User: The target is a flavodoxin domain-containing protein from Candidatus Aminicenantes bacterium, numbered here, like the binder, sequentially along the chain: MRRRDFFKTSLLAGGSLILAEKSYGLKFFPHPSKHKWAVIFGTRYGSNRDAAIWISEGMGAVADVFDARENPDLSSFDYLIIGSGIYYGRIAEPLEALIKRNVSLFSKKVKAVFVVCGAGGTERANQYLDQLAKLCEAEPAAKRSFPGRITKRLLSPEDFKLLEEFYKKRNQPFEDYDNLIRKDCLQFGEEILKKVSG
The starting binder, a nanobody: QVKLEESGGGLVQAGRSLRLSCAASEHIDSFALVGWFRQAPGKERESVAVIVVRIDKTSYADSVKGRFTISRDNAKKTLYLQMNSLKPEDTAVYYCAAKRLMGRNGFSWGQGTQVTVSS

Here is the predicted structure of the unmutated complex.
């Protein structure tokens, strides 16, 4: 059974609310033509799809969201946000391929990167953010890693075996978990707008 | 695709109220972003009020804040704009708009309804 742990994030109403109002910057949402944004994600099991959607919602739904497996034509977008799961130290293969075919476009347009992975939210995940930015040949204004989730019944047999061995070597139980928090992704969307548009 | 149809516009004296309605071909909650925009003669179309549906967050242009209220009734597939304390500056064609999130999306637009505010 999947256990859902929502961290009770202490929203400091007075201070956080004041800062959030100033950083809210939603004037770009109502204006249909200021900048065309896209979020492109690589995912095996959907965590990065959910994060990509929530990031765009935090941006007031201005960014169109694409799965890298669809090989989208991104030439008409002004700014890109790129996110991936991390599978045995590597970026999702369809996203890696898309970036490599279009490095000039990504290097000019990528403004933010994210990863959703087991090490997300820790310093260890910074290496993956750096790897993704380097792959894009970009200097993103915003970068964020998010804690991941595992649903054992959804895993491919190969991934199941590798993760089972990973946890066994660490003498840790191999159990379902979901540490991906929607609010954190919404907040990153707000951060992107603040850092790029403001 | 998505069909949006505005109603409720007309000629009104300054200080009075109007309520605009937008009938959608789909439930409002199926969209990521819905809103009202307006275009005065010789000007660019501007946002008036929007709802980011999945986070239930409303935003208003500064010029209408405190006077206009956007709302929705998902069961009736209808978006509303209550316009109070109307001013001659509010004279415009008002458009309902809706946007999805996954894949390439522009706004879907209604045909517009004229609002004219006389002194």
Structures and binding effects alike are computed, with each change judged by how a model rates the interface; nothing here is measured.
Take the starting design as the reference, meaning the best design so far. Round one makes two CDR2 substitutions together, I55N and S59G. What do the old residues touch, and what happens?

Model: The binder's Ile55 rests against the target's Glu57 and Leu186, while Ser59 has no steady contact. The pair is predicted to be strongly deleterious, so the reference stays. The pose shifts, Asn55 only grazes Glu57 and Arg182, and Gly59 only grazes Phe29. A likely reason is that polar Asn replaces a hydrophobic side chain that had a leucine for company, though the pairing leaves some doubt.

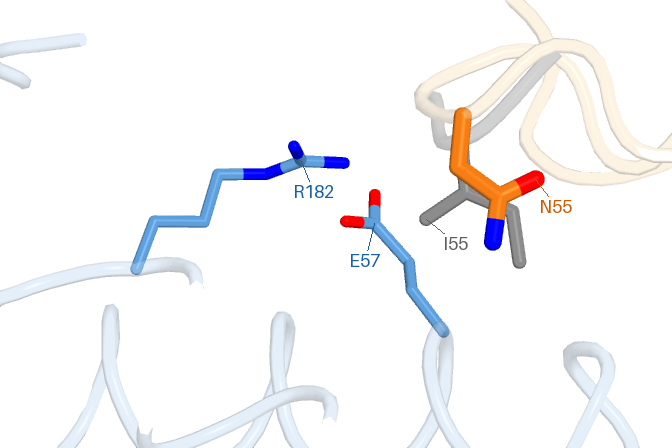
I55N beside the target's Glu57 and Arg182, with the old side chain in gray, the new one in orange and the target's residues in blue. Only one of the repeated predictions is pictured each time, with dashes for its possible hydrogen bonds; a bond that most other predictions lack is treated as absent in the text.

User: Round two returns to that reference with F31N in CDR1, I55L in CDR2 and M102I in CDR3. What is at stake?

Model: Phe31 touches nothing steadily. Ile55 has the contacts just described, and Met102 sits against the target's Phe41, Ile53 and Val65. Together the substitutions come out plainly behind in the prediction, and the reference is kept. Leu55 holds Leu186 but loses Glu57; Ile102 holds Ile53 and Val65 but loses Phe41. The backbone hydrogen bond from the binder's Arg54 to Arg182 also goes. Since 55 and 102 both stay hydrophobic, a poorer fit of shape is a more plausible cause there than polarity.

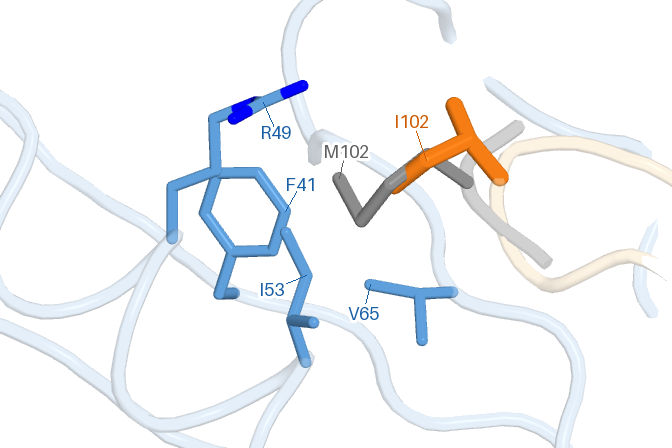
M102I beside the target's Phe41, Arg49, Ile53 and Val65.

User: Round three tries V52K in CDR2 with L101H and R104H in CDR3. What do those three do in the reference?

Model: Val52 lies against the target's Gly60. Leu101 nestles among Ile53, Ser56 and Ala61, and its backbone hydrogen-bonds to the backbone of Val65. Arg104 lies along Phe66 and Phe77, and its side chain hydrogen-bonds to Ser76 and to the backbone of Asp73. The trio is predicted to destabilize the complex severely, so it is dropped. The model finds no reliable placement, which leaves no new contacts to describe. One suspect is the polar His at 101, a largely hydrophobic spot, but the round cannot isolate it.

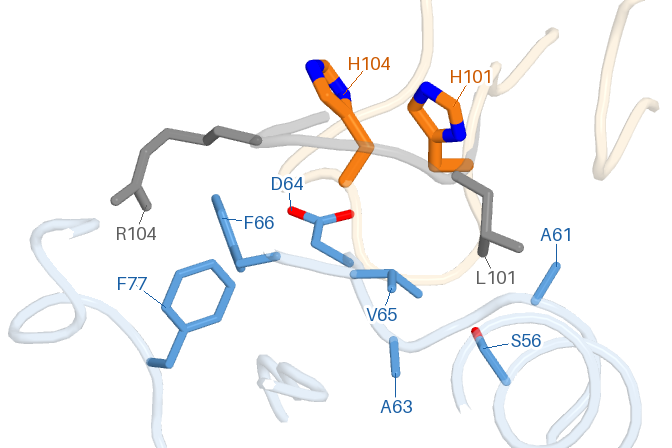
L101H and R104H, laid onto the earlier pose, near the target's Ala61, Asp64, Val65 and Phe66.

User: Round four stays in CDR3: L101F, G103R and R104Y. What does Gly103 add to the picture?

Model: Gly103 has no side chain to offer, but its backbone hydrogen-bonds to the backbone of the target's Val65, next to the contacts of Leu101 and Arg104. With all three changed, the modelled interaction gets much weaker, and the reference stands. Again the placement is unreliable, so the new side chains' contacts are unknown. Phe and Arg are both larger than the residues they replace, so crowding is a reasonable guess.

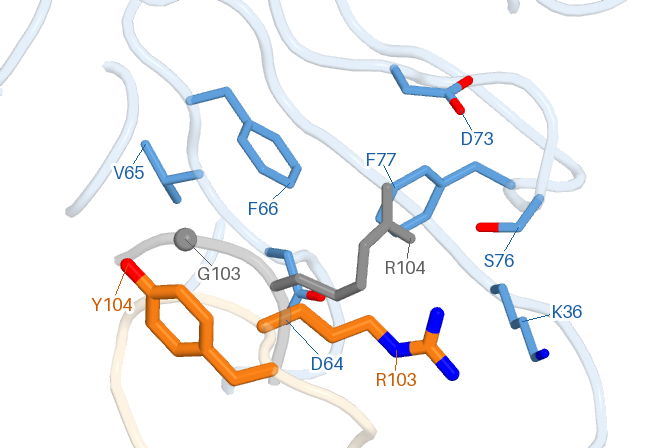
G103R and R104Y, laid onto the earlier pose, near the target's Lys36, Val65, Phe66 and Phe77.

User: Round five combines R54K in CDR2 with L101I and F107G in CDR3. What do the old residues contribute?

Model: Arg54 lies against the target's Glu57 and forms a salt bridge with it, while its backbone hydrogen-bonds to Arg182. Leu101 has its hydrophobic pocket and its backbone bond to Val65. Phe107 has no steady contact. This set is predicted to be clearly beneficial, and it becomes the new reference. Lys54 keeps the contact with Glu57 and the backbone bond, though the salt bridge is no longer seen. Ile101 keeps everything and adds side-chain contact with Val65; Gly107 still touches nothing. The binder's Lys99 also gains contact with Leu26. The extra hydrophobic contact at 101 may help, but the three substitutions are not separated.

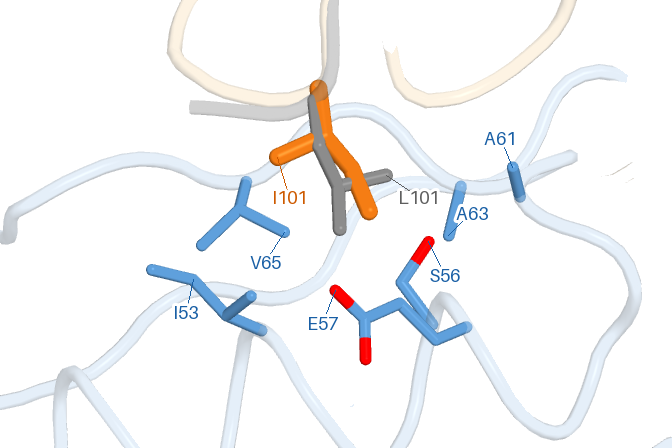
L101I among the target's Ile53, Ser56, Ala61 and Val65, with the old binder laid onto the new pose.

User: On that new reference, round six makes A32K in CDR1, V50Y in CDR2 and R104G in CDR3. What is there now?

Model: Ala32 brushes the target's Ala61, and Val50 sits against Phe29. Arg104 keeps its contacts with Phe66, Phe77, Ser76 and the backbone of Asp73, but it also lies close to Lys36, which has the same charge. The combination comes out far behind in the prediction and is not carried forward. No trustworthy pose emerges. Lys32 and Tyr50 are both much bulkier than what they replace, so either could crowd the interface; the loss cannot be pinned on R104G.

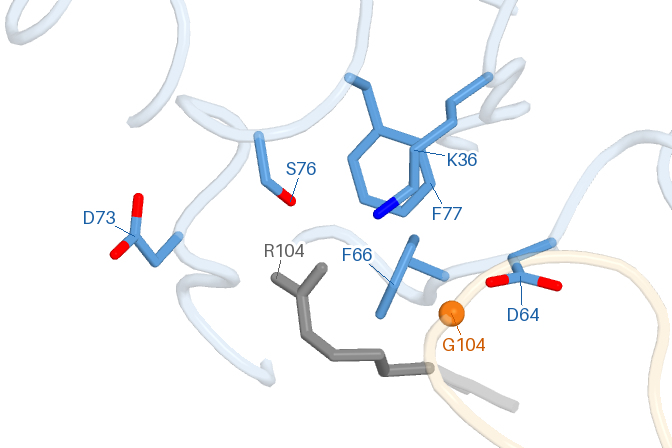
R104G, laid onto the earlier pose, near the target's Lys36, Phe66, Asp73 and Phe77.

User: Round seven pairs two CDR2 substitutions, K57F and S59G, with I101P in CDR3. What do they replace?

Model: In the reference, Lys57 has no steady contact and Ser59 touches the target's Pro30. Ile101 has its hydrophobic contacts and the backbone bond to Val65. The prediction is strongly deleterious, and the reference is unchanged. Phe57 does gain Leu26, and the side chain of Lys99 gains a hydrogen bond to the backbone of Val62. But Gly59 merely skims Phe29, and Pro101 merely skims Ile53 and Val65, with its backbone bond gone. Proline's limited capacity for backbone hydrogen bonding fits that last loss.

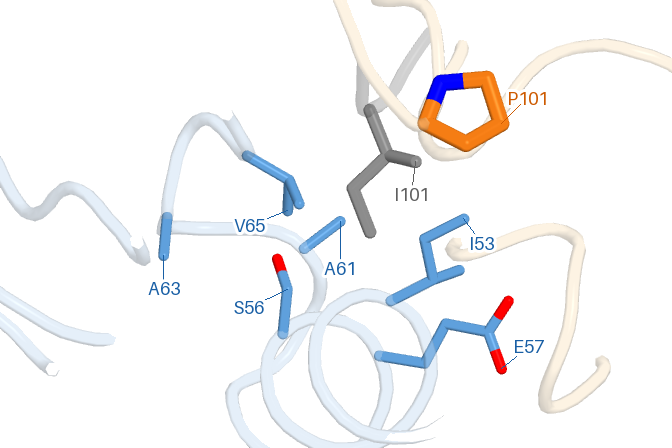
I101P beside the target's Ile53, Ser56, Ala61 and Val65.

User: Round eight tests A32Y, V50L and G103N, one in each CDR. What would they disturb?

Model: They disturb Ala32's light touch on the target's Ala61, Val50's contact with Phe29 and Gly103's backbone bond to Val65. The trio is predicted to destabilize the complex badly, so the reference remains. The model cannot place the variant dependably. All three new side chains are larger than the old ones, which again makes crowding a fair inference, without saying which matters most.

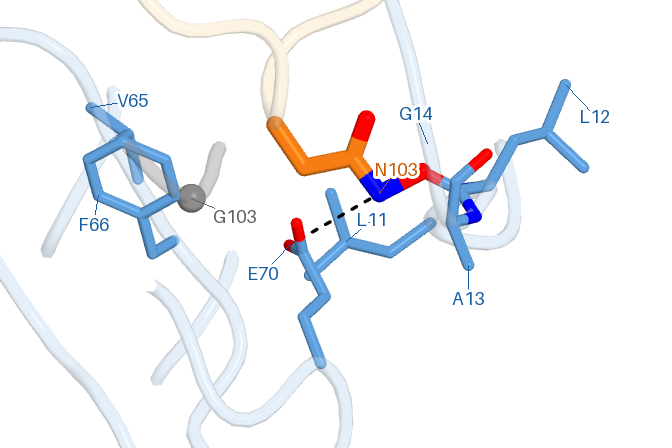
G103N near the target's Leu11, Val65, Phe66 and Glu70.

User: Round nine makes K54R and I55P in CDR2 and G107A in CDR3. What do the old residues hold?

Model: Lys54 touches the target's Glu57 and its backbone bonds to Arg182; Ile55 covers Leu186; Gly107 is free of steady contact. Here the modelled interaction gets far weaker, and the reference is retained. Arg54 keeps only the backbone bond, Pro55 just grazes Arg182, and Ala107 still touches nothing. Arg and Lys carry the same charge, so the lost hydrophobic contact at 55 looks the likelier cause.

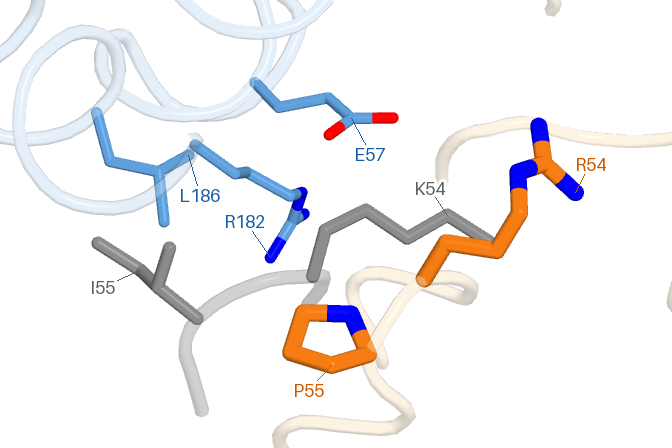
K54R and I55P beside the target's Glu57, Arg182 and Leu186.

User: Round ten is a pair, S59G in CDR2 and G107E in CDR3. What do they start from?

Model: Ser59 touches the target's Pro30, and Gly107 has no steady partner. The pair is predicted to be neutral, so the reference is not replaced. Gly59 lightly meets Leu26 and Phe29, while Glu107 finds no partner. Some contacts fade elsewhere: Lys99 with Leu26, Ile101 with Ser56, and Met102 with Phe41. The contacts alone do not explain why those losses cost so little.

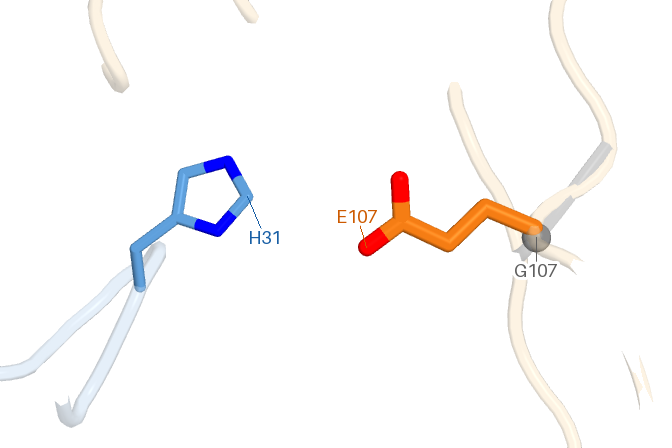
G107E near the target's His31, with the old binder laid onto the new pose.

User: Round eleven makes R104G again, this time with G106E, both in CDR3. What is given up?

Model: Arg104 gives up its contacts with the target's Phe66 and Phe77, its hydrogen bonds to Ser76 and the backbone of Asp73, and its closeness to Lys36. Gly106 only skims Tyr24, Gly25 and Leu26. The pair is nevertheless predicted to stabilize the complex plainly, and it becomes the new reference. Gly104 lightly meets Asp64, Val65 and Phe66, and Glu106 has no steady contact. Other bonds vanish too, including those from the side chain of Lys99 to the backbone of Ala61 and from the backbone of Asn105 to Asp64. Contacts alone would not suggest a gain; relief from the like charge of Lys36 is one possible reason.

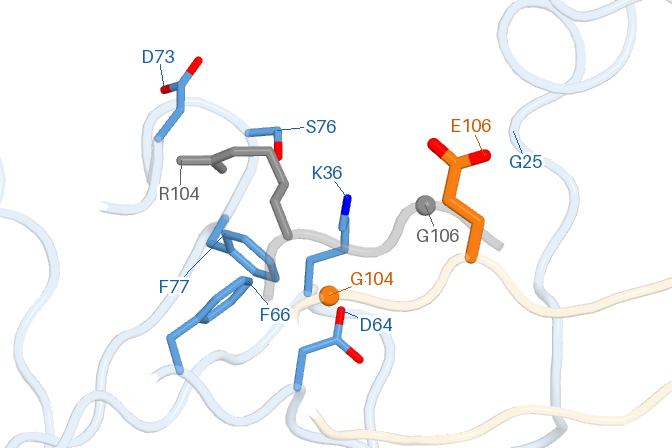
R104G and G106E near the target's Lys36, Asp64, Phe66 and Phe77.

User: From this updated reference, round twelve makes A97I and M102R in CDR3. What do they touch beforehand?

Model: Ala97 sits against the target's Phe28, and Met102 against Phe41, Ile53 and Val65. The two substitutions together are predicted to be severely deleterious, leaving the reference in place. No dependable pose results. A charged Arg is a poor match for the hydrophobic group around 102, though A97I may share the blame.

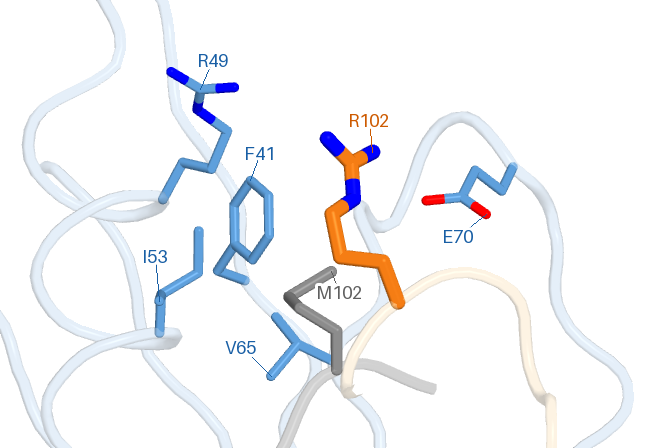
M102R near the target's Phe41, Arg49, Ile53 and Val65.

User: Round thirteen makes V34I in CDR1 with G104S and S108V in CDR3. What do these positions do now?

Model: Val34 and Ser108 have no steady contact, and Gly104 only brushes the target's Asp64, Val65 and Phe66. The set comes out plainly behind in the prediction, so the reference holds. Yet Ser104 now rests on Phe66, Val108 grazes Phe29, and the binder's Leu33 and Phe37 both reach Pro30. Added contacts do not account for a weaker result, and the cause stays open.

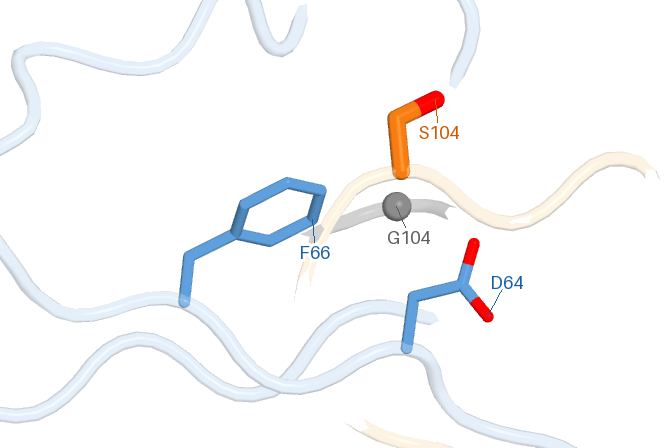
G104S beside the target's Asp64 and Phe66.

User: Round fourteen keeps V34I in the mix and adds K54T and I55D in CDR2. What are those two doing?

Model: Lys54 touches the target's Glu57 and its backbone bonds to Arg182. Ile55 lies against Glu57 and Leu186, while Val34 has no steady contact. Together the modelled interaction gets drastically weaker, and the reference is kept. The pose is too uncertain to read. Beside Glu57, removing a positive charge and adding a negative one is unfavorable on simple charge grounds.

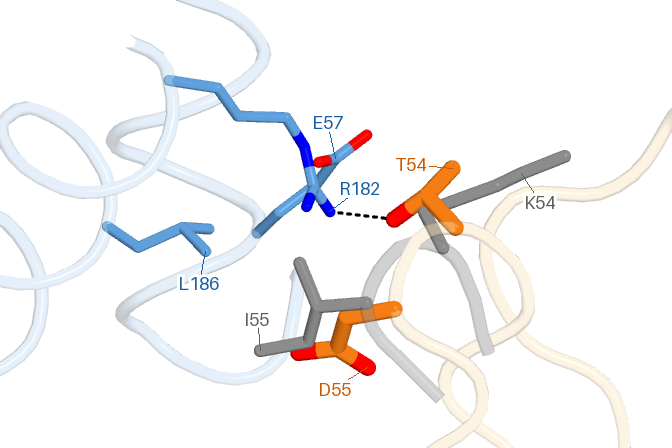
K54T and I55D beside the target's Glu57, Arg182 and Leu186.

User: Round fifteen makes K99T, I101L and E106A, all in CDR3. What do they replace?

Model: Lys99 forms a salt bridge with the target's Asp64. Ile101 touches Ala61 and Val65 and keeps its backbone bond to Val65; Glu106 has no steady contact. The trio is predicted to be strongly deleterious, and the reference is unchanged. Its placement is unreliable as well. Thr has no charge to pair with Asp64, a plausible cause, though the other two changes came along with it.

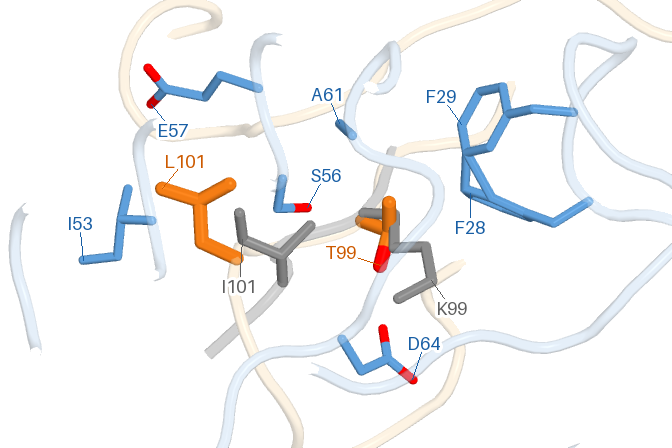
K99T and I101L, laid onto the earlier pose, near the target's Phe28, Ile53, Ala61 and Asp64.

User: Which design is best overall, and how does it differ from the start?

Model: It is the reference set in round eleven, which carries R54K, L101I, R104G, G106E and F107G and is predicted to bind far better than the starting design: QVKLEESGGGLVQAGRSLRLSCAASEHIDSFALVGWFRQAPGKERESVAVIVVKIDKTSYADSVKGRFTISRDNAKKTLYLQMNSLKPEDTAVYYCAAKRIMGGNEGSWGQGTQVTVSS

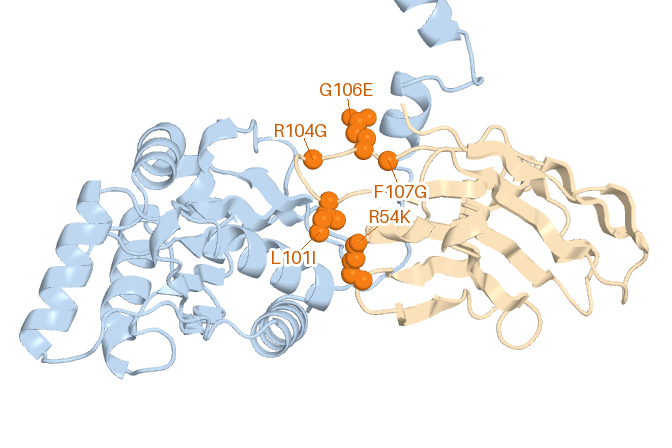
The whole final complex, with the target in pale blue, the binder in pale orange and the side chains that differ from the start as orange spheres.

User: What, then, does this target want from a binder?

Model: The predictions favor a hydrophobic CDR3 core. Position 101 should carry a compact, branched aliphatic side chain against Ala61 and Val65: Ile is in the best design, while sets with His, Phe or Pro there, or a return to Leu, all fall far behind. Position 102 favors Met, facing Phe41, Ile53 and Val65; sets with Ile or Arg do worse. Gly103 is best left alone, since its backbone bonds to Val65 and both sets with larger residues fail.

Around that core, Lys99 suits Asp64 by charge. In CDR2, Ile55 is the steadiest lesson: every set replacing it, with Asn, Leu, Pro or Asp, loses ground beside Glu57 and Leu186. Lys54 suits Glu57, and Val52 fits against Gly60. Small residues at 32, 50 and 97 also look prudent, as every set that enlarges them does much worse.

Position 104 is less settled. Gly is in the best design, but it also appears in a failed set, and its benefit is not separated from G106E. Position 59 seems tolerant, since S59G is part of a neutral pair.

What to avoid, then, is polarity or charge in the hydrophobic core, bulk where the binder is small, and negative charge near Glu57. Most substitutions came in groups, so these are leanings to test, not rules.